The target is a PARP catalytic domain-containing protein from Pisolithus.

Target sequence: MAPVLLYHATPSKFVDDIKAGIKLDRAKPRTDFRRESQAFYLTDNEHIAKTVMTEEVRGFENHPTSVMTFSLELEGLKVKKFSNVLTGEALNEWREHVAYCRLYQKKGVPLPHPPPTVTGNYDVIIGWMSTRKGGQHEPVDSHVWQYAILTEHALSKLKFVKVE

Starting minibinder sequence: MSSEALDKMSEEVKEKLREQAREKSKGYIGSNYRVEKENEDANLQFMDFLDEVSDKYGLDFFDVKELER

Predicted starting complex, target first:
Amino acid sequence: MAPVLLYHATPSKFVDDIKAGIKLDRAKPRTDFRRESQAFYLTDNEHIAKTVMTEEVRGFENHPTSVMTFSLELEGLKVKKFSNVLTGEALNEWREHVAYCRLYQKKGVPLPHPPPTVTGNYDVIIGWMSTRKGGQHEPVDSHVWQYAILTEHALSKLKFVKVE
Amino acid sequence: MSSEALDKMSEEVKEKLREQAREKSKGYIGSNYRVEKENEDANLQFMDFLDEVSDKYGLDFFDVKELER
Repeated sequence: MAPVLLYHATPSKFVDDIKAGIKLDRAKPRTDFRRESQAFYLTDNEHIAKTVMTEEVRGFENHPTSVMTFSLELEGLKVKKFSNVLTGEALNEWREHVAYCRLYQKKGVPLPHPPPTVTGNYDVIIGWMSTRKGGQHEPVDSHVWQYAILTEHALSKLKFVKVE
Repeated sequence: MSSEALDKMSEEVKEKLREQAREKSKGYIGSNYRVEKENEDANLQFMDFLDEVSDKYGLDFFDVKELER
């Protein structure tokens, strides 16, 4: 399988730190595909990275933002790819995963049983970026396809190419 | 980036939400990778606000960004 080009939008001040080494062992609460610790998220769509993700990073204070290009070799990685057509059981599978990862844990309330896609020990999870509408997760209207890098093994296959 | 949800809101409700959004978005940093310790609480506060306005009005991140403009 040929390597894939992936794009990561980030505040410009973090570019050198990311080039020096991506760290996944930091606690980061509640993201789409990982609940307990840091994942590194990228998209395979350069236009989305330069528009949608850049606007998210710019935020409300217009932080200087850079788009970093990486190459990822998928061969030898354990990959979960959610369907790009979210209907029926495919929608339920994606929703259960995202809902578990993003759920607030209230004091004294145990977490629900994690779905198989959470316990599957994947190196990379691929799927739509979520938003929440009326208490349910749906793909964001801008249709952001994202790769979540979850393991050091996957990081070893992720090579920096350039920054713009 | 305006959505149908924003277009349906009265200007009075928009103005009230705009004030809340500006307060709740202070210190937010949109890093998908790294958040400094001092920004962690601000990011959590903003994400809680986003959940609230999503549930109540159907607004997303870009709607809030447009509201604050």

All structures and binding effects described here are computed estimates that have not been tested by experiment.

## Design 1: S54D

The swap S54D, in the binder's third helix, was predicted to be helpful. Serine had rested against target R132 and hydrogen-bonded to its backbone. Aspartate instead formed a salt bridge with R132, touched K133 and hydrogen-bonded to the backbone of target G134 and G135. A short carboxylate probably suited this spot because it could engage a positive charge and backbone amides at once. This design became the reference, the best so far and the basis for further swaps.

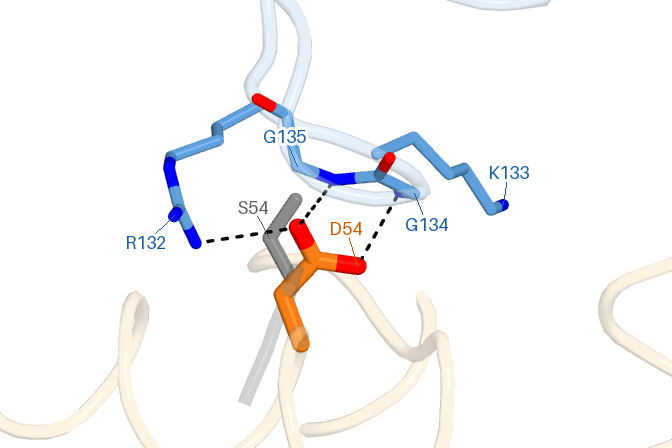
Binder swap S54D, with the old side chain in gray, the new one in orange and target R132, K133, G134 and G135 in blue. These views use one predicted model apiece and draw its polar contacts as dashes; the text counts only contacts that most of the models share.

## Design 2: K26R

The calculation was indifferent to K26R, in the binder loop after the second helix. Lysine had only grazed target E61, and arginine did the same, so exchanging one positive side chain for another offered little. The reference kept K26.

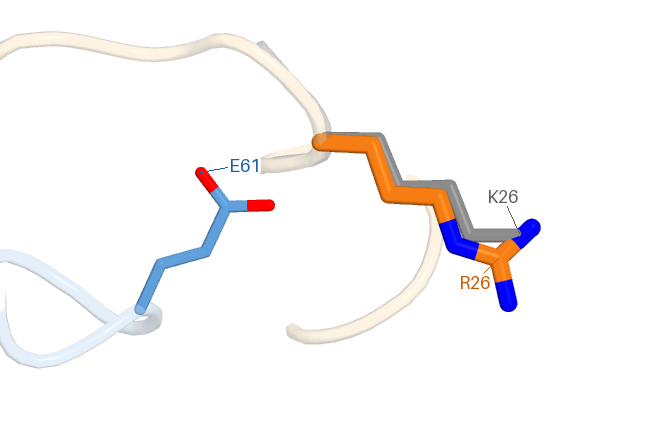
Binder swap K26R beside target E61.

## Design 3: E40L, F61V, D63N, V64E

Together, E40L, F61V, D63N and V64E were strongly disfavored by the calculation, and none was retained. Binder E40, in the third helix, had formed a salt bridge with target R26. In the fourth helix, D63 had paired with target K133, while F61 and V64 lay against target F60. The new complex could not be modeled reliably. Removing charge pairs while disturbing a hydrophobic patch may have been too much, but no single swap could be blamed.

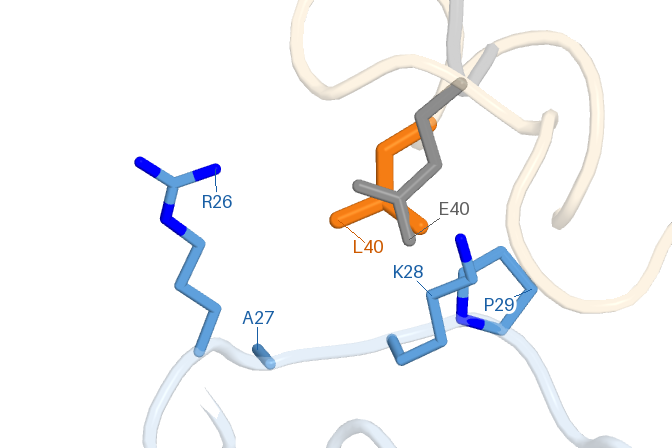
The site of binder swap E40L, with target R26, A27, K28 and P29.

## Design 4: G30N, Y33F, V64Y, E68L

The combination of G30N, Y33F, V64Y and E68L was predicted to be very harmful. In the reference, loop residue Y33 nestled among target I18, I22, Q38 and F40 and hydrogen-bonded to the K23 backbone. Binder G30 skimmed target E56 and V57, and binder V64 and E68 touched target F60. Phenylalanine lacks tyrosine's hydroxyl and asparagine is less flexible than glycine, but without a trustworthy binding arrangement these remained only possible causes. The reference stood.

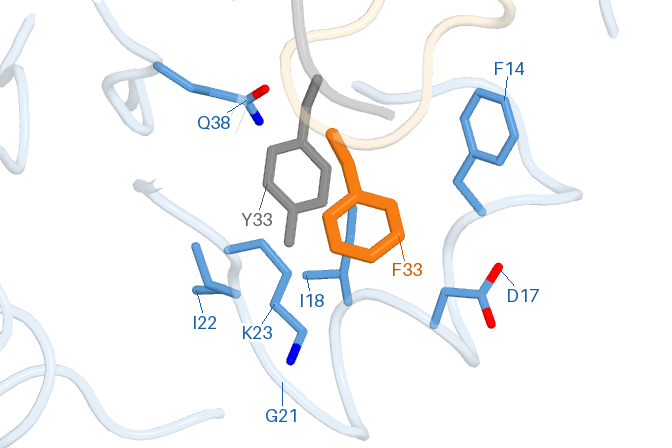
The site of binder swap Y33F, with target residues including I18, I22, K23 and Q38.

## Design 5: R34I, E40L, F62W, E68Y

The calculation favored R34I, E40L, F62W and E68Y as a group. In the binder's fourth helix, F62 had touched target V52, and the larger tryptophan covered E55 and E56 as well. Y68 stayed against target F60, as glutamate had. Binder positions 34 and 40 gave up salt bridges to target D17 and R26, respectively, and both new side chains settled against K28, with the I34 backbone also bonding to target Q38.

Broader nonpolar contact may have outweighed the lost charge pairs, although the credit could not be divided. E40L had also appeared in design 3, showing how little a group's outcome says about one member. All four swaps entered the reference.

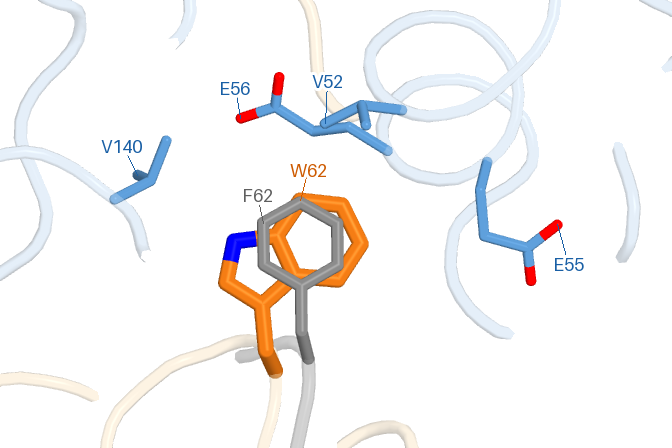
Binder swap F62W with target V52, E55, E56 and V140.

## Design 6: G27V, I29L, Y33F, M47L

A large predicted loss followed G27V, I29L, Y33F and M47L, so the set was dropped. In the binder loop, G27 had made a backbone hydrogen bond to target E61, whereas valine found no lasting contact. F33 remained beside target I18, I22 and F40 but lost tyrosine's hydrogen bonds to R26 and the K23 backbone. L29 preserved isoleucine's contacts with target P11, F14 and H63, and L47, in the third helix, still met target R30. The missing hydrogen bonds were plausible causes, though none was isolated.

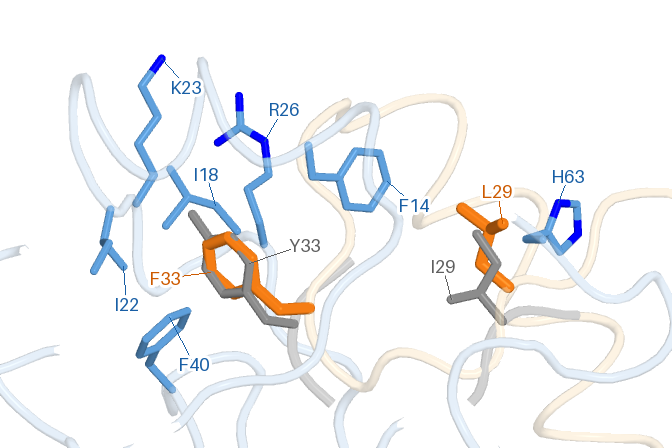
Binder swaps Y33F and I29L, with target residues including F14, I18, K23, R26 and H63.

## Design 7: A21I

A21I, in the binder's second helix, was favored by the calculation. Alanine had made no consistent contact, but isoleucine reached target F60, a ring already bordered by several binder residues. Covering more of that hydrophobic surface probably explained the gain, which came even though binder Y33 lost its bond to target R26 and binder D51 its salt bridge to target R30. The reference now included I21.

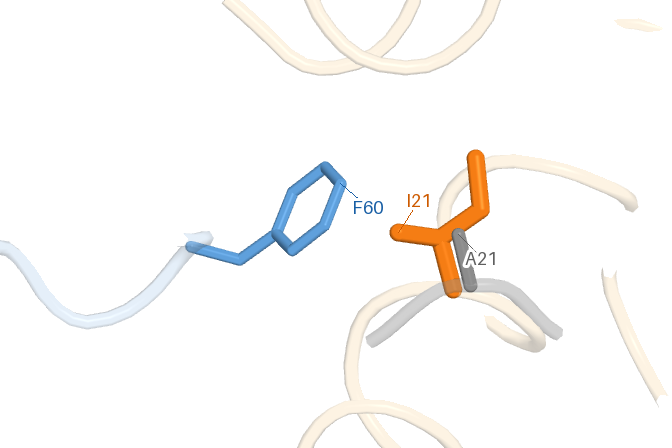
Binder swap A21I next to target F60.

## Design 8: N32S

The loop swap N32S was predicted to be harmless but brought no gain. Like asparagine, serine touched target Y41 and shared a backbone-to-backbone hydrogen bond with K28, giving up only the contact with target T31. Such a bond needs no particular side chain, which may explain the tolerance. N32 remained in the reference.

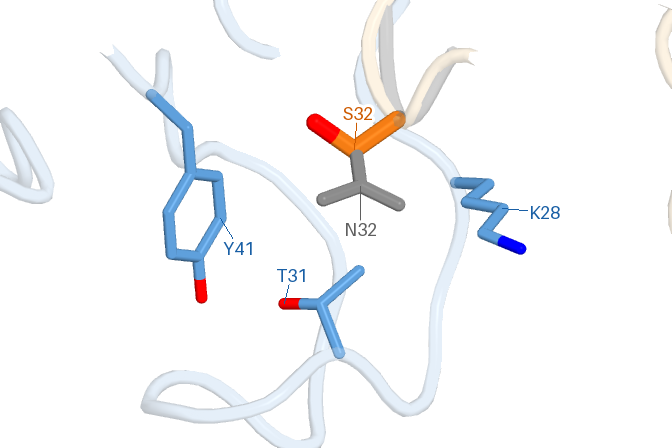
Binder swap N32S with target K28, T31 and Y41.

## Design 9: D60L

D60L, in the loop before the binder's fourth helix, was strongly disfavored. Aspartate had hydrogen-bonded to target T131 and lain against K133, while leucine merely touched R132. Nearby, binder D51 lost contacts with target R132, and binder D54 its contact with K133. A nonpolar side chain seemed to fit poorly against this polar, positively charged strand, and the reference kept D60.

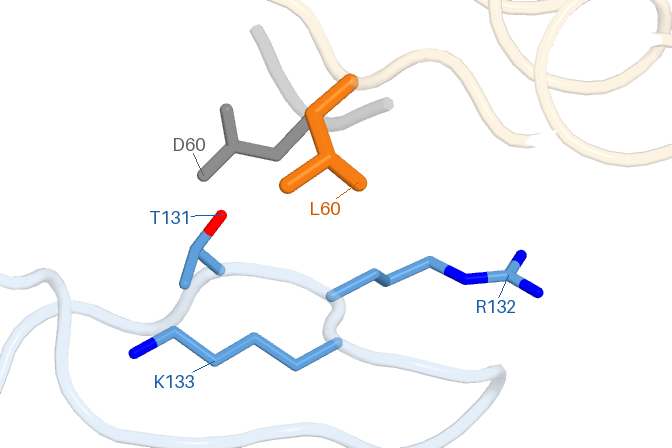
Binder swap D60L beside target T131, R132 and K133.

## Design 10: E36S

Shortening a binder loop residue with E36S was neutral in the calculation. Glutamate's salt bridge to target K13 and contact with F14 both disappeared, while binder I34 gained contacts with target R26, A27 and P29. Either these compensated or the salt bridge had been worth little, as is common for charge pairs exposed to water. The reference was unchanged.

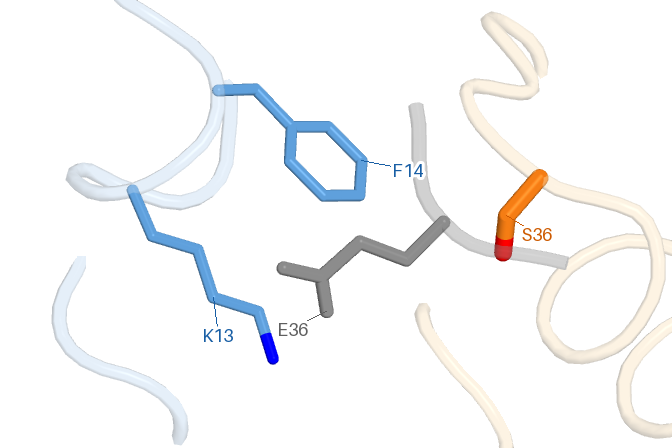
Binder swap E36S near target K13 and F14.

## Design 11: I29S

I29S, in the same loop, was predicted to be harmless, with no real advantage. Isoleucine's contacts with target P11, F14 and H63 were lost, but the backbones of binder S29 and S31 bonded to target K28. The loop apparently had another way to settle, so a hydrophobic residue here looked optional. The reference retained I29.

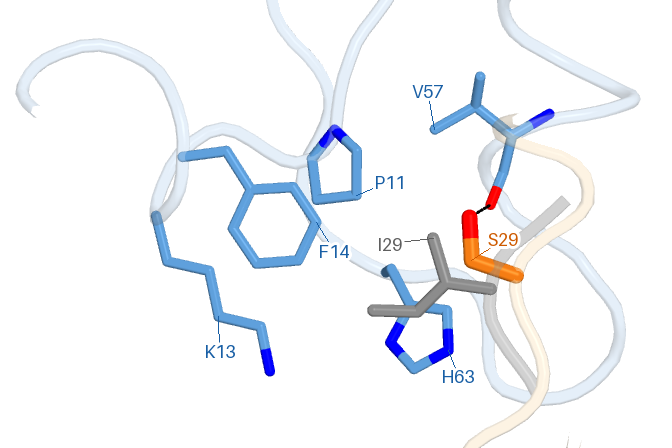
Binder swap I29S with target P11, K13, F14, V57 and H63.

## Design 12: N32Q

The calculation neither favored nor disfavored N32Q. The longer side chain reached hydrogen-bond partners in target R102, Q146 and the D32 backbone, while the binder's backbone bond to target K28 vanished. New polar contacts must repay the cost of shedding water, which may be why they brought no net benefit. The swap was not adopted.

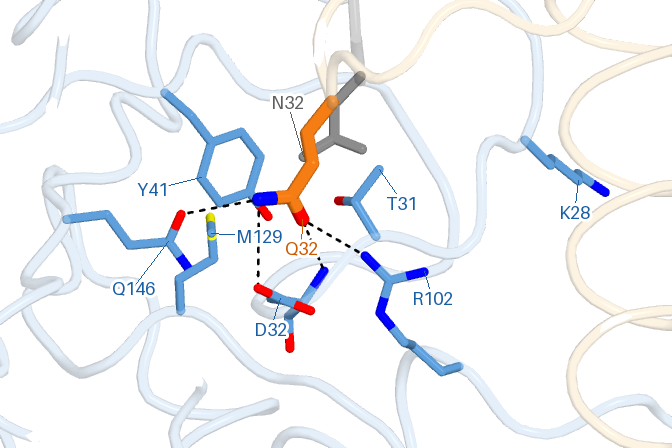
Binder swap N32Q with target residues including K28, D32, R102 and Q146.

## Design 13: N43D

N43D, in the binder's third helix, made no appreciable difference to the prediction. A hydrogen bond to target K28 became a salt bridge with the same lysine. Because asparagine already engaged that partner, the added charge may have had little to contribute, and the reference kept N43.

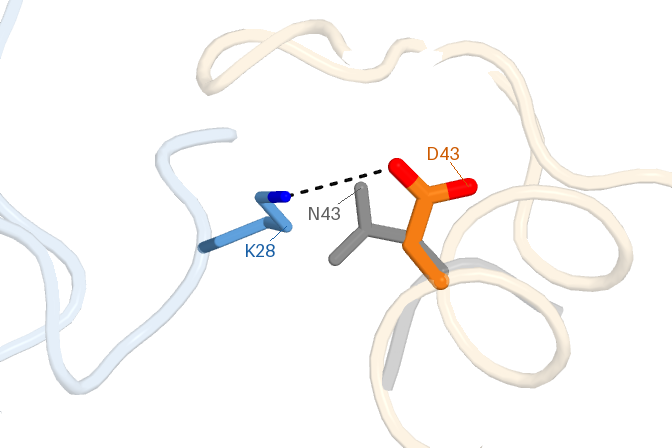
Binder swap N43D beside target K28.

## Design 14: S3W, I29W, L44Y, K65F

Introducing S3W, I29W, L44Y and K65F together was predicted to be highly harmful. In the binder's fourth helix, K65 had formed a salt bridge with target E55 and hydrogen bonds to the E55 and G59 backbones. Phenylalanine could only lean against target G59 and F60. Near the binder's N-terminus, W3 lost serine's bond to target K133. Y44 kept contact with target P29 but not K28, and W29 added contact with target K13. The extra aromatic bulk probably could not replace the lost polar bonds, and all four swaps were discarded.

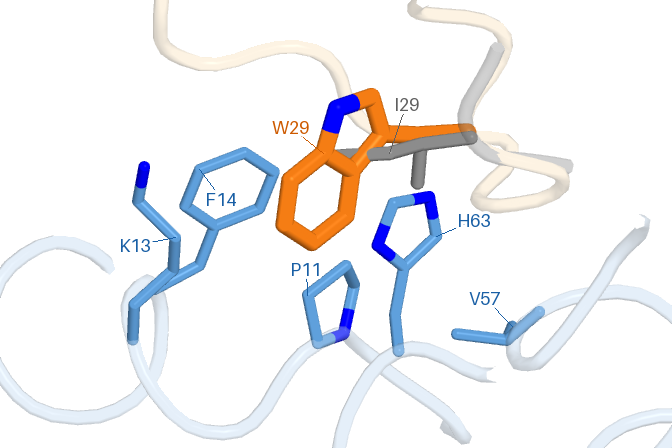
Binder swap I29W with target P11, K13, F14, V57 and H63.

## Design 15: E36D, F46M, D60E, F61I

E36D, F46M, D60E and F61I were jointly disfavored by the calculation. Binder D36 and M46 preserved the earlier contacts, with target K13 and F14 and with target F60, respectively. Binder E60, however, lost aspartate's hydrogen bond to target T131, and I61 no longer reached target E56 and F60 as phenylalanine had. Binder W62 also slipped off target V52 and E56. Together with D60L, this suggested that binder position 60 needed the right length as well as charge, though the other swaps may have shared the blame. The reference stayed as it was.

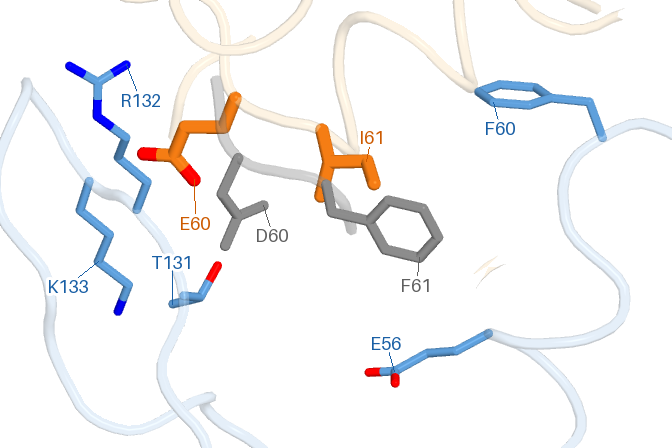
Binder swaps D60E and F61I with target E56, F60, T131, R132 and K133.

## Design 16: G30F, N32Y, I34Y, D54F

The calculation weighed heavily against G30F, N32Y, I34Y and D54F, and none was carried forward. Binder F54 only brushed target R132, without aspartate's salt bridge or its bonds to G134 and G135. In the loop, F30 touched target E56 but lost glycine's backbone bond to V57. Y32 and Y34 kept their backbone bonds but left target Y41 and F14, respectively, and binder S25 and Y28 came away from target F60. Both the loss of aspartate and crowding of the loop could have contributed.

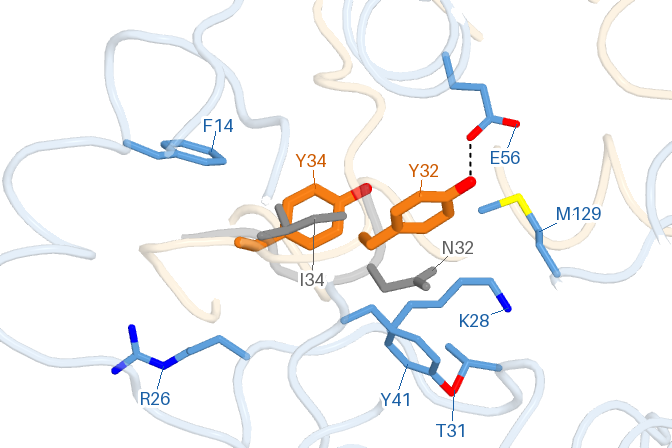
Binder swaps N32Y and I34Y with target residues including F14, R26, K28, Y41 and E56.

## Design 17: M47E

M47E, in the binder's third helix, was predicted to be helpful. Methionine had made only glancing contact with target K28 and R102, whereas glutamate formed salt bridges with both. Unlike N43D, this swap placed a charge where the old side chain had made no polar bond, a likely reason for the different result. E47 joined the reference.

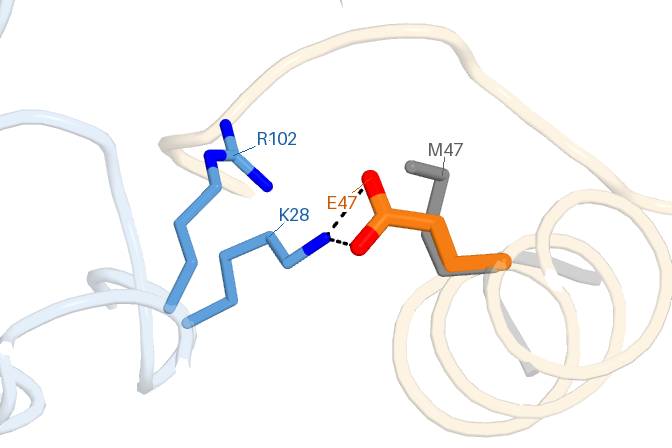
Binder swap M47E with target K28 and R102.

## Design 18: D54R

Reversing a charge with D54R was strongly disfavored by the calculation. Arginine put a positive charge beside target R132, and aspartate's salt bridge and bonds to the G134 and G135 backbones were gone. Repulsion and lost hydrogen bonds probably both mattered, consistent with aspartate outperforming serine here and with the result of the group containing D54F. The reference kept D54.

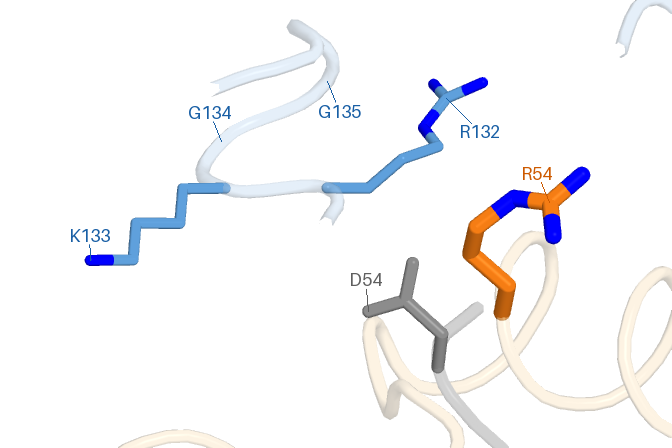
Binder swap D54R with target R132, K133, G134 and G135.

## Design 19: Y33Q

The loop swap Y33Q was predicted to be harmful. Glutamine abandoned tyrosine's place among target I18, I22, R26 and F40, along with the bond to the K23 backbone, and turned toward target A9, T10 and V57. Binder Y28 and G30 also lost contacts. The site seemed to prefer a ring with a polar tip, in keeping with the two disfavored groups containing Y33F. The reference retained Y33.

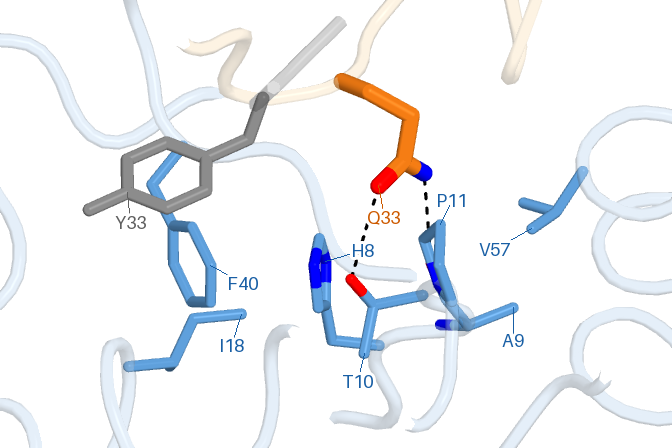
Binder swap Y33Q with target residues including A9, T10, I18, F40 and V57.

## What the predictions favor

Design 17 was the best overall, carrying A21I, R34I, E40L, M47E, S54D, F62W and E68Y. Its interface was modeled with confidence, and the calculation favored it by a wide margin over the starting minibinder.

Final sequence: MSSEALDKMSEEVKEKLREQIREKSKGYIGSNYIVEKENLDANLQFEDFLDEVDDKYGLDFWDVKELYR

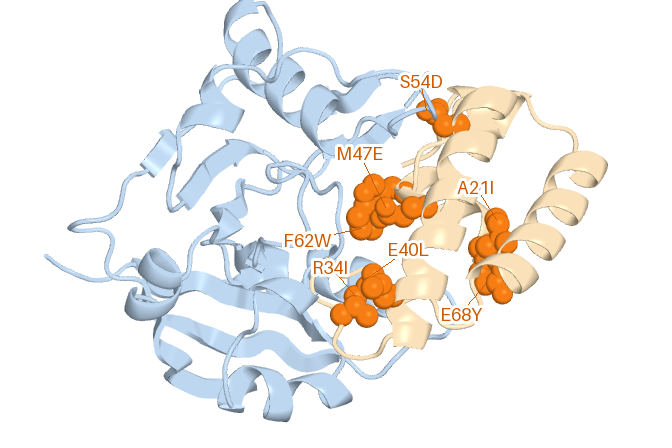
The final complex, with the target in pale blue, the binder in pale orange and side chains that differ from the start as orange spheres.

The predictions favor acidic side chains against this target's basic patches: binder D54 at target R132 and the following glycines, binder D60 at target T131 and K133, and binder E47 at target K28 and R102. They also favor nonpolar cover for target F60, supplied by binder I21, Y28, F46, F61, V64 and Y68, and a tyrosine at binder position 33 beside target I18, I22 and F40. Binder W62 and K65 fit the target helix around E55, although their support comes only from grouped swaps.

Binder positions 26, 29, 32, 36 and 43 each tolerated a single swap without predicted gain. The changes to avoid are a positive charge at binder position 54, a hydrophobic residue at 60 and loss of the ring at 33. With less certainty, the predictions also discourage removing the Y33 hydroxyl or replacing the binder's loop glycines, G27 and G30.